A minibinder against weevil glutathione S-transferase

The starting design is a 65-residue minibinder that rests two helices and their connecting loop against a mostly helical surface of glutathione S-transferase from Curculionidae, the weevils. All structures here are computed, so every effect on binding is a prediction and not a measurement.

Target sequence: MGKKLYITLGSPPVNAVLMAAKAFNIYLDLHELDFSKQENYSEWYLKINPTSTVPALDDEGFIVWDSHSILVYLQEKYGKDTDLYPKDLKEKLKILQFLNFDCGMLFRRMGDCLRPIFYDDQKNFDPKTLERAKSSYIILERILKQDKFVAGADLSIADISVFATMIAQNAFMPIDEQEFPCLKKWYSHLKSFDFYDAALEGEVALKNGLRIKLEDY

Starting binder sequence: MTQEEEDEEFLAVFERYGRDRNYADPAVRRRRLARLLFTFVSDHGDSEVAPGGPLHERAMATIRA

Modelled complex:
């Protein structure tokens, strides 16, 4: 019996968990769901995760969803050699702050660009959603001018979560180094960690899916 | 970024990804690596890692390892 993670490739929340598991040197047994056959709505999967979403972690019968809860769980239970979610209350709260920021703003703005293309058969990006997604880069540039990492001086699970969102956004809106030098420096720095390797498969799948959807007939 | 630069970046990460034995048993690892290479090549018709390209055997060596 091990740690099973229910996934679909290309999902930023899934990529965040995969990168965190690599950073903590945790083996996850990956179970891909077939969203094209609506397997995430199957009776058996809804018993595991009633929200029908991925990722969901099954750690020997203990179920955890969403990605942010999984990141905290993996750090607290298995991450003793790599401290990406420290015990200090003030440091922890800054990290939680940026996890909420990622969920409530960054991921949502990025997703608003992509969902019409993948799920509503639109063939072009909506300029209004692109403008809002670009404003996320402006905010991140301001933050990263002040700190080396999103939540402060040290790498944390907030960086992993935000980076997973930025991998997806970078696929359709490349981070311009002249306009966003601090963000680009941070992005390149995060790509240099071994844990980025765990996101490669999802990044390639997303780019492939996007190209297919945007190619005319 | 040029196609050559993109191919080199992909291959560098692909080789590290392939060394990570903590992800899968050998059969699952080989299948996932092959799918990953195939998907990348399908997006990059002139890719140096595609069959016949100068980097293809390096990619295959990673899969076989």
């Amino acid at each position: 019996m091990g740690k099973k993670l229910y996934i679909t490739l290309g999902s930023p929340p899934v990529n965040a968990v995969l990168m965190a598991a690599k950073a903590f040197n945790i083996y996850l047994d990956l179970h891909e769901l077939d969203f094209s056959k609506q397997e995430n709505y199957s009776e058996w999967y809804l018993k595991i995760n009633p929200t029908s979403t991925v990722p969901a972690l099954d750690d020997e019968g203990f179920i955890v969803w969403d990605s942010h809860s999984i990141l905290v769980y993996l750090q607290e239970k298995y991450g003793k050699d790599t401290d990406l979610y420290p015990k200090d209350l003030k440091e922890k709260l800054k990290i939680l702050q940026f996890l909420n920021f990622d969920c409530g703003m960054l991921f949502r703005r990025m997703g608003d660009c992509l969902r019409p293309i993948f799920y509503d058969d639109q063939k072009n990006f909506d300029p209004k959603t692109l403008e809002r997604a670009k404003s996320s880069y402006i905010i991140l540039e301001r933050i990263l001018k002040q700190d080396k990492f999103v939540a402060g001086a040290d790498l944390s699970i907030a960086d992993i979560s935000v980076f997973a969102t930025m991998i997806a956004q970078n696929a359709f809106m490349p981070i311009d180094e002249q306009e966003f030098p601090c963000l680009k420096k941070w992005y390149s720095h995060l790509k240099s960690f071994d844990f980025y390797d765990a996101a490669l498969e999802g990044e390639v799948a997303l780019k492939n899916g996007l190209r297919i959807k945007l190619e005319d007939y | 970024m040029t196609q050559e630069e993109e191919d080199e970046e992909f291959l560098a990460v692909f080789e590290r990804y392939g060394r990570d034995r903590n992800y899968a048993d050998p059969a699952v690892r080989r299948r996932r690596l092959a799918r990953l290479l195939f998907t990348f090549v399908s997006d990059h018709g002139d890719s140096e890692v595609a069959p016949g390209g100068p980097l293809h055997e390096r990619a295959m060596a990673t899969i076989r390892a």

On the binder's first helix, Phe10 and Val13 cover a target patch formed by Tyr196, Asp197, Leu200 and Val204. On the second, Leu36 and Thr39 extend this contact toward target Asn208. Salt bridges surround the patch, linking binder Glu9 to target Lys191, binder Arg16 to target Asp197, and binder Arg32 and Arg35 to target Glu201. Each round alters the current lead, the best binder so far, which is initially this design.

Round 1 combines p.Phe10Met, p.Val13Met and p.Asp43Glu. Phe10 and Val13 both lie against target Leu200, while Asp43 hydrogen-bonds to target Asn208 and pairs with target Arg211. After these substitutions, the predicted affinity is far lower. No reliable bound arrangement emerges, and this round alone cannot apportion the loss.

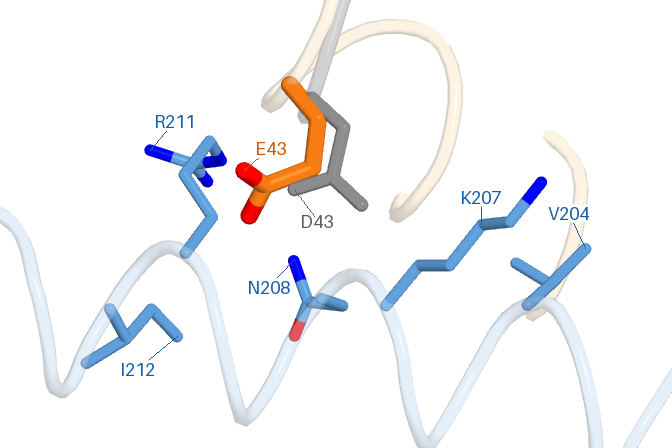
Binder p.Asp43Glu, overlaid on the lead's pose, with the old side chain gray, the new one orange, and target Val204, Lys207, Asn208 and Arg211 blue. These views use one predicted model apiece and draw its polar contacts as dashes; the text goes by what most predictions agree on, which may be fewer bonds.

Round 2 makes p.Phe10Met alone, replacing the ring that rests on target Leu200 and Val204. The sequence containing it is predicted to bind far more loosely, and its placement is uncertain. Methionine is also hydrophobic, so the patch probably needs the breadth and rigidity of the ring.

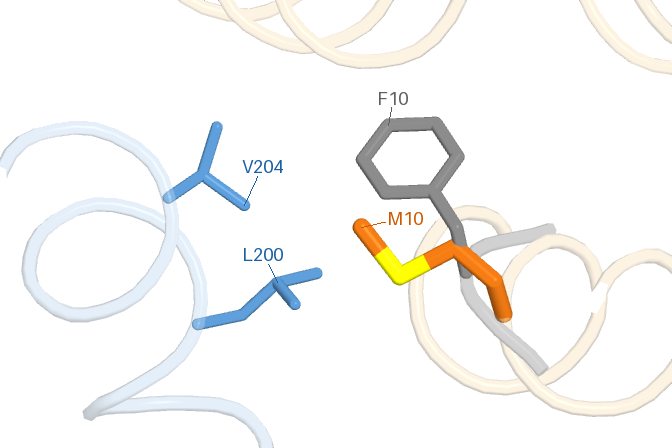
Binder p.Phe10Met beside target Leu200 and Val204.

Round 3 brings together p.Asn22Arg, p.Tyr23His and p.Leu36Ala. The two loop residues only graze the target near its Tyr27, whereas Leu36 sits on target Leu200 and Val204. Edited this way, the binder is expected to bind much less strongly. There is no dependable pose to inspect, and the three effects cannot be separated.

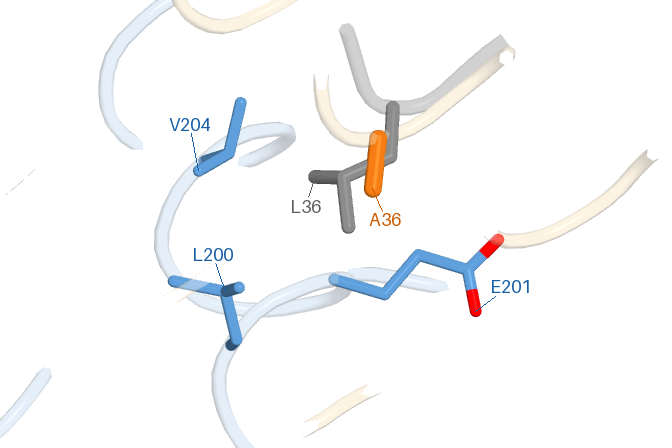
Binder p.Leu36Ala, overlaid on the lead's pose, with target Leu200, Glu201 and Val204.

Round 4 tries p.Asp20Gln in the loop, where the aspartate forms a salt bridge with target Lys22. Afterward the computed affinity is about the same, and the lead stays. Gln20 hydrogen-bonds to that lysine, suggesting that a neutral polar partner can stand in for a charged one.

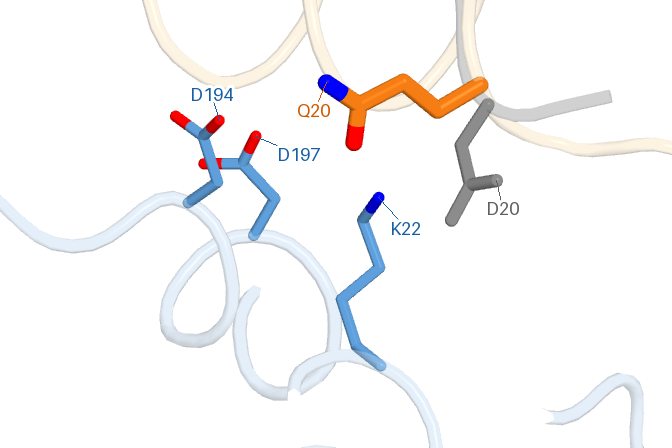
Binder p.Asp20Gln with target Lys22, Asp194 and Asp197.

Round 5 makes p.Tyr17Ser on the first helix. The tyrosine leans on target Asp197 and hydrogen-bonds to target Glu201. This sequence is predicted to bind far more loosely, with no convincing docked position. Serine keeps a hydroxyl but is probably too short to fill the space between the helices of binder and target.

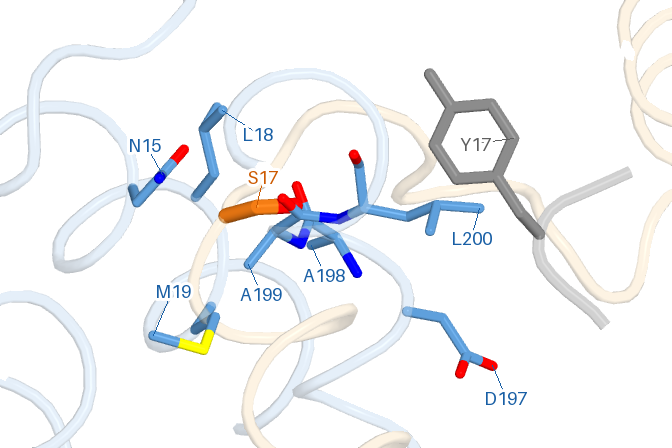
Binder p.Tyr17Ser, overlaid on the lead's pose, with target residues including Asp197, Ala198 and Leu200.

Round 6 introduces p.Asn22Leu, at a loop position that only brushes target Asn25 and Tyr27. With this substitution the binder is expected to bind more strongly, and it becomes the current lead. The backbone of Leu22 hydrogen-bonds to target Tyr27, although binder Val13 and Tyr17 lose their packing against target Tyr196 and Asp197, respectively. Leucine's side chain cannot form such a bond, so it may help by changing how the loop lies.

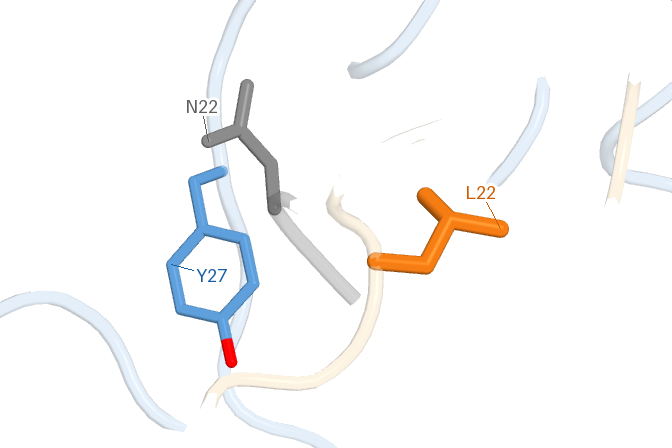
Binder p.Asn22Leu near target Tyr27, with the previous binder overlaid on the new pose.

Round 7 combines p.Leu22Val, p.Arg32Tyr and p.Asp43Thr. Leu22 holds the bond to target Tyr27, Arg32 pairs with target Glu201, and Asp43 engages target Asn208 and Arg211. After these changes, the modelled affinity is far lower, and the binder cannot be placed reliably. Losing two charged partners could matter, but no single substitution can be blamed.

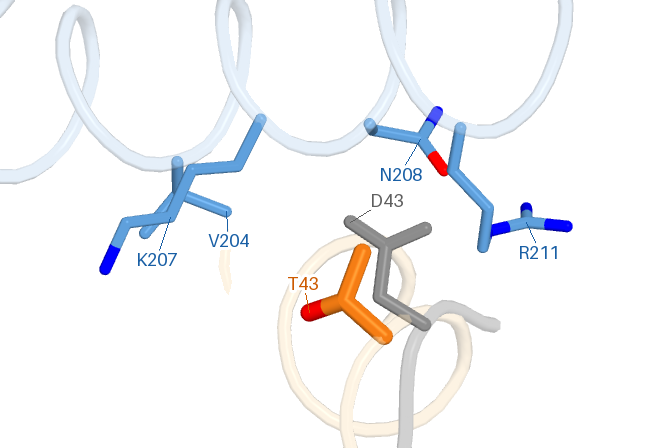
Binder p.Asp43Thr with target Val204, Lys207, Asn208 and Arg211.

Round 8 makes p.Asp20Phe, again replacing the salt-bridge partner of target Lys22. The resulting sequence is predicted to bind more loosely. Phe20 lies against the lysine, and several other contacts rearrange. Given the tolerance for glutamine, the likely problem is that the ring offers the lysine's charged tip no oxygen to bond with.

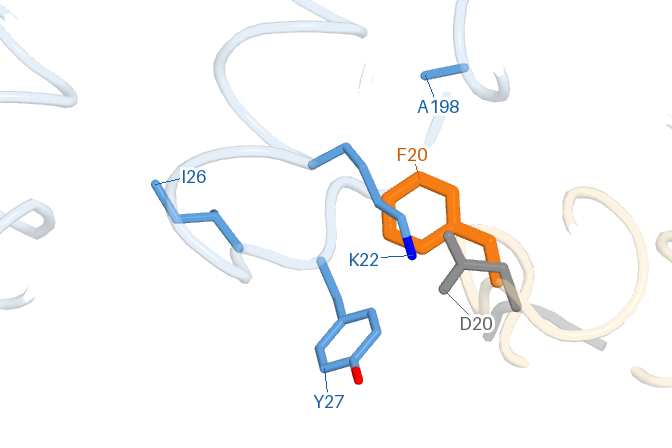
Binder p.Asp20Phe with target Lys22, Ile26, Tyr27 and Ala198.

Round 9 tries p.Tyr17Leu. In the current lead, the tyrosine touches and hydrogen-bonds to target Glu201. So edited, the binder is expected to bind much more strongly, and it takes over as lead. Leu17 settles against target Asp197 and Leu200. Packing also appears between binder Phe10 and target Val204, binder Val13 and target Tyr196, and binder Leu22 and target Asn25. Leucine plausibly supplies the nonpolar bulk that serine lacks, in a shape that seats the helix better than tyrosine does.

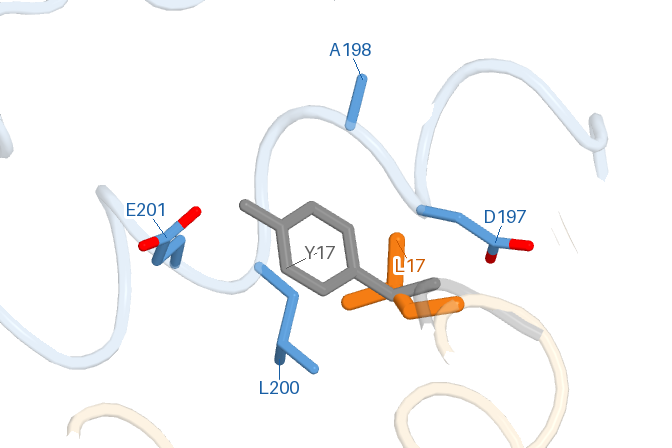
Binder p.Tyr17Leu with target Asp197, Ala198, Leu200 and Glu201.

Round 10 makes p.Tyr23Lys. This loop tyrosine now rests on target Glu201 and hydrogen-bonds to it. After the substitution, the predicted affinity is far lower. Lys23 finds no lasting contact, despite carrying the opposite charge to the glutamate. Binder Arg21 pairs with that glutamate instead, binder Asp20 comes close to the like-charged target Asp197, and some packing is lost. The tyrosine may therefore help hold the loop in position.

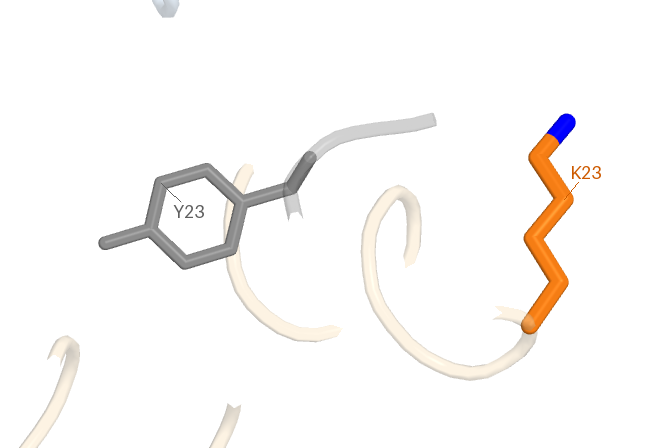
Binder p.Tyr23Lys, with the lead overlaid on the new pose and no target residue near enough to draw.

Round 11 tests p.Ser42Ala on the second helix. The serine hydrogen-bonds to target Asn208 and, through its backbone, to target Arg211. The sequence containing alanine binds about as tightly in the prediction, and the lead is unchanged. Ala42 only skims those residues, and binder Asp43 also loses a hydrogen bond to target Asn208. These bonds seem to add little, perhaps because water can replace them.

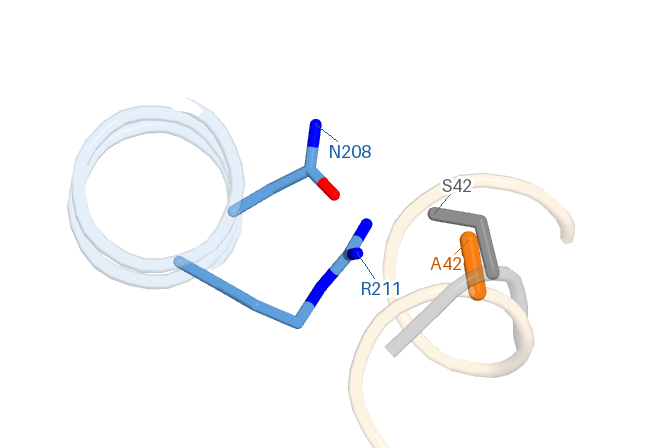
Binder p.Ser42Ala with target Asn208 and Arg211.

Round 12 introduces p.Phe14Leu, where the ring makes only glancing contact with target Leu200. With this change the binder is expected to bind much less strongly, and it has no well-defined pose. Direct contacts do not explain the loss. The ring may instead support the binder's own fold.

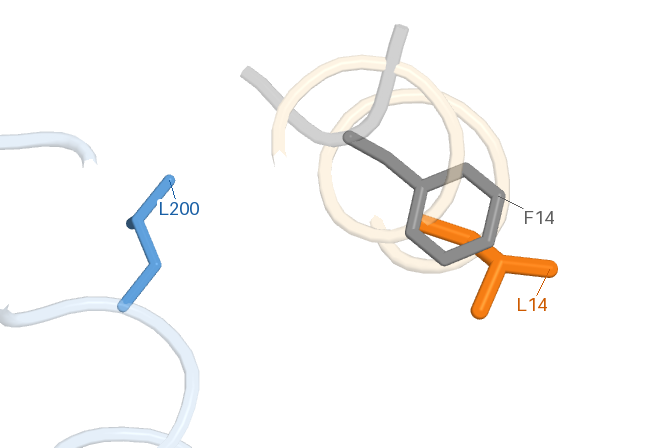
Binder p.Phe14Leu beside target Leu200.

Round 13 applies p.Phe10Met to the current lead, whose Phe10 covers target Leu200 and Val204. Afterward the computed affinity is far lower, again without a trustworthy pose. The apparent need for the ring persists with binder Leu17 and Leu22 in place.

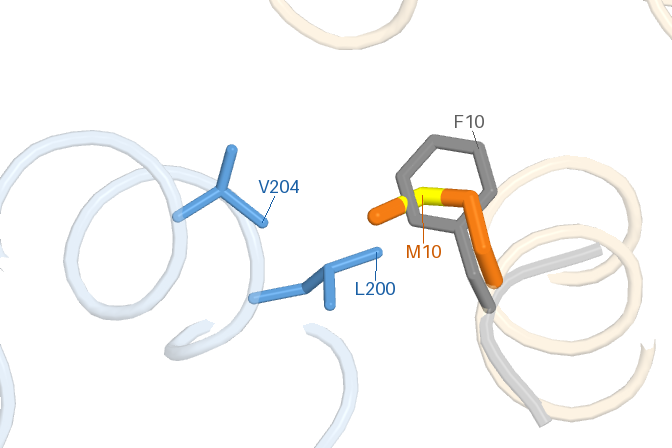
Binder p.Phe10Met, overlaid on the lead's pose, with target Leu200 and Val204.

Round 14 combines p.Phe40Tyr, p.Ser42Ala and p.Asp43Ile. Phe40 touches target Val204, while Ser42 and Asp43 make polar contacts with target Asn208 and Arg211. This sequence is predicted to bind more tightly, and all three substitutions pass into the lead. Tyr40 stays on target Val204, and Ala42 keeps the backbone bond to target Arg211. Ile43 lies against target Val204, Lys207 and Asn208, while binder Phe10 loses contact with that valine. Isoleucine may extend the nonpolar interface along the lysine's hydrocarbon stem, but the gain can only be credited to the group.

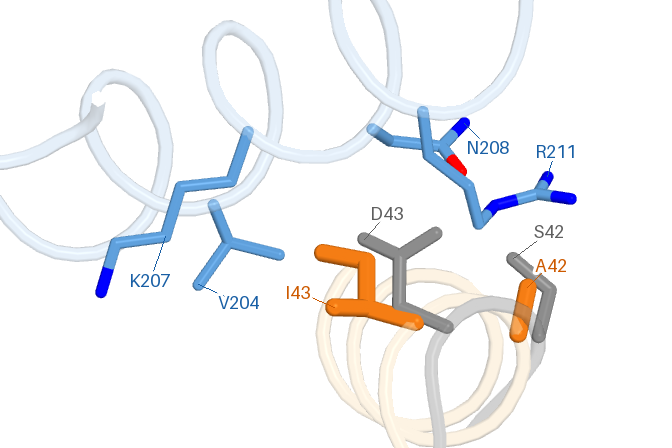
Binder p.Asp43Ile and p.Ser42Ala with target Val204, Lys207, Asn208 and Arg211.

Round 15 makes p.Phe38Ala, at a second-helix position with no persistent target contact. Edited this way, the binder is expected to bind much less strongly. Ala38 makes no lasting contact either, yet binder Glu9, Phe10 and Val13 lose their respective contacts with target Lys191, Leu200 and Tyr196. An effect on the other helix suggests that Phe38 braces the binder internally.

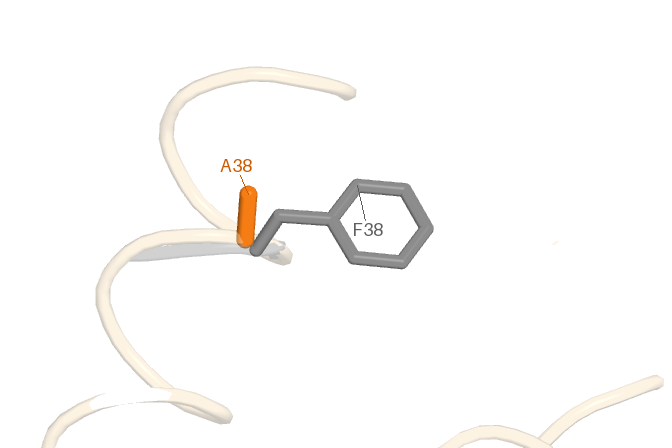
Binder p.Phe38Ala, with the lead overlaid on the new pose and no target residue near enough to draw.

Round 16 tries p.Leu36Ala alone, shortening a side chain that meets target Leu200, Glu201 and Val204. After it, the predicted affinity is about the same, and the lead keeps leucine. Ala36 scarcely reaches the target, but binder Phe10 gains contact with target Val204, as does binder Phe14 with target Leu200, which may compensate. This hints that the loop substitutions mattered in round 3, although the surrounding sequence differs.

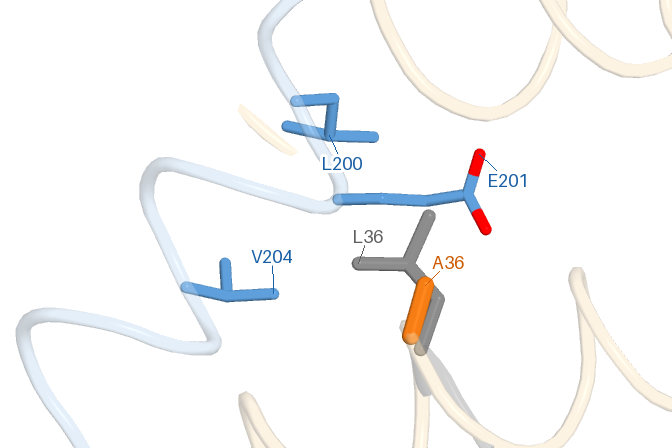
Binder p.Leu36Ala with target Leu200, Glu201 and Val204.

The best design overall is the lead from round 14, carrying p.Tyr17Leu, p.Asn22Leu, p.Phe40Tyr, p.Ser42Ala and p.Asp43Ile. It is predicted to bind far more strongly than the starting design, and its interface is modelled with confidence.

Final binder sequence: MTQEEEDEEFLAVFERLGRDRLYADPAVRRRRLARLLFTYVAIHGDSEVAPGGPLHERAMATIRA

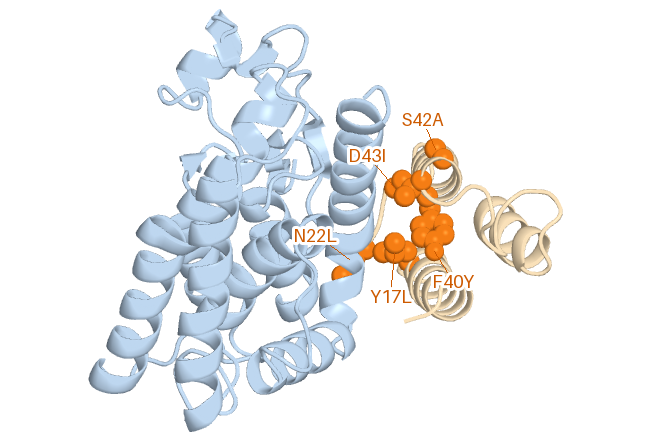
The whole final complex, with the target pale blue, the binder pale orange, and side chains that differ from the start shown as orange spheres.

The predictions favor a binder that covers the target helix around Leu200 and Val204 with well-fitted nonpolar side chains. On the binder's first helix, that means phenylalanine at 10 and leucine at 17, alongside Val13. On its second, Tyr40, Ala42 and Ile43 are favored as a set, and position 36 tolerates alanine. The binder's loop does best with leucine at 22, tyrosine at 23 against target Glu201, and a polar partner for target Lys22 at 20. Salt bridges from binder Glu6, Glu9, Arg16, Arg32 and Arg35 border the site, though none is tested alone.

The predictions disfavor methionine at binder position 10, serine at 17, phenylalanine at 20 and lysine at 23. They also argue against shrinking binder Phe14 or Phe38, which appear to matter despite having little or no contact with the target.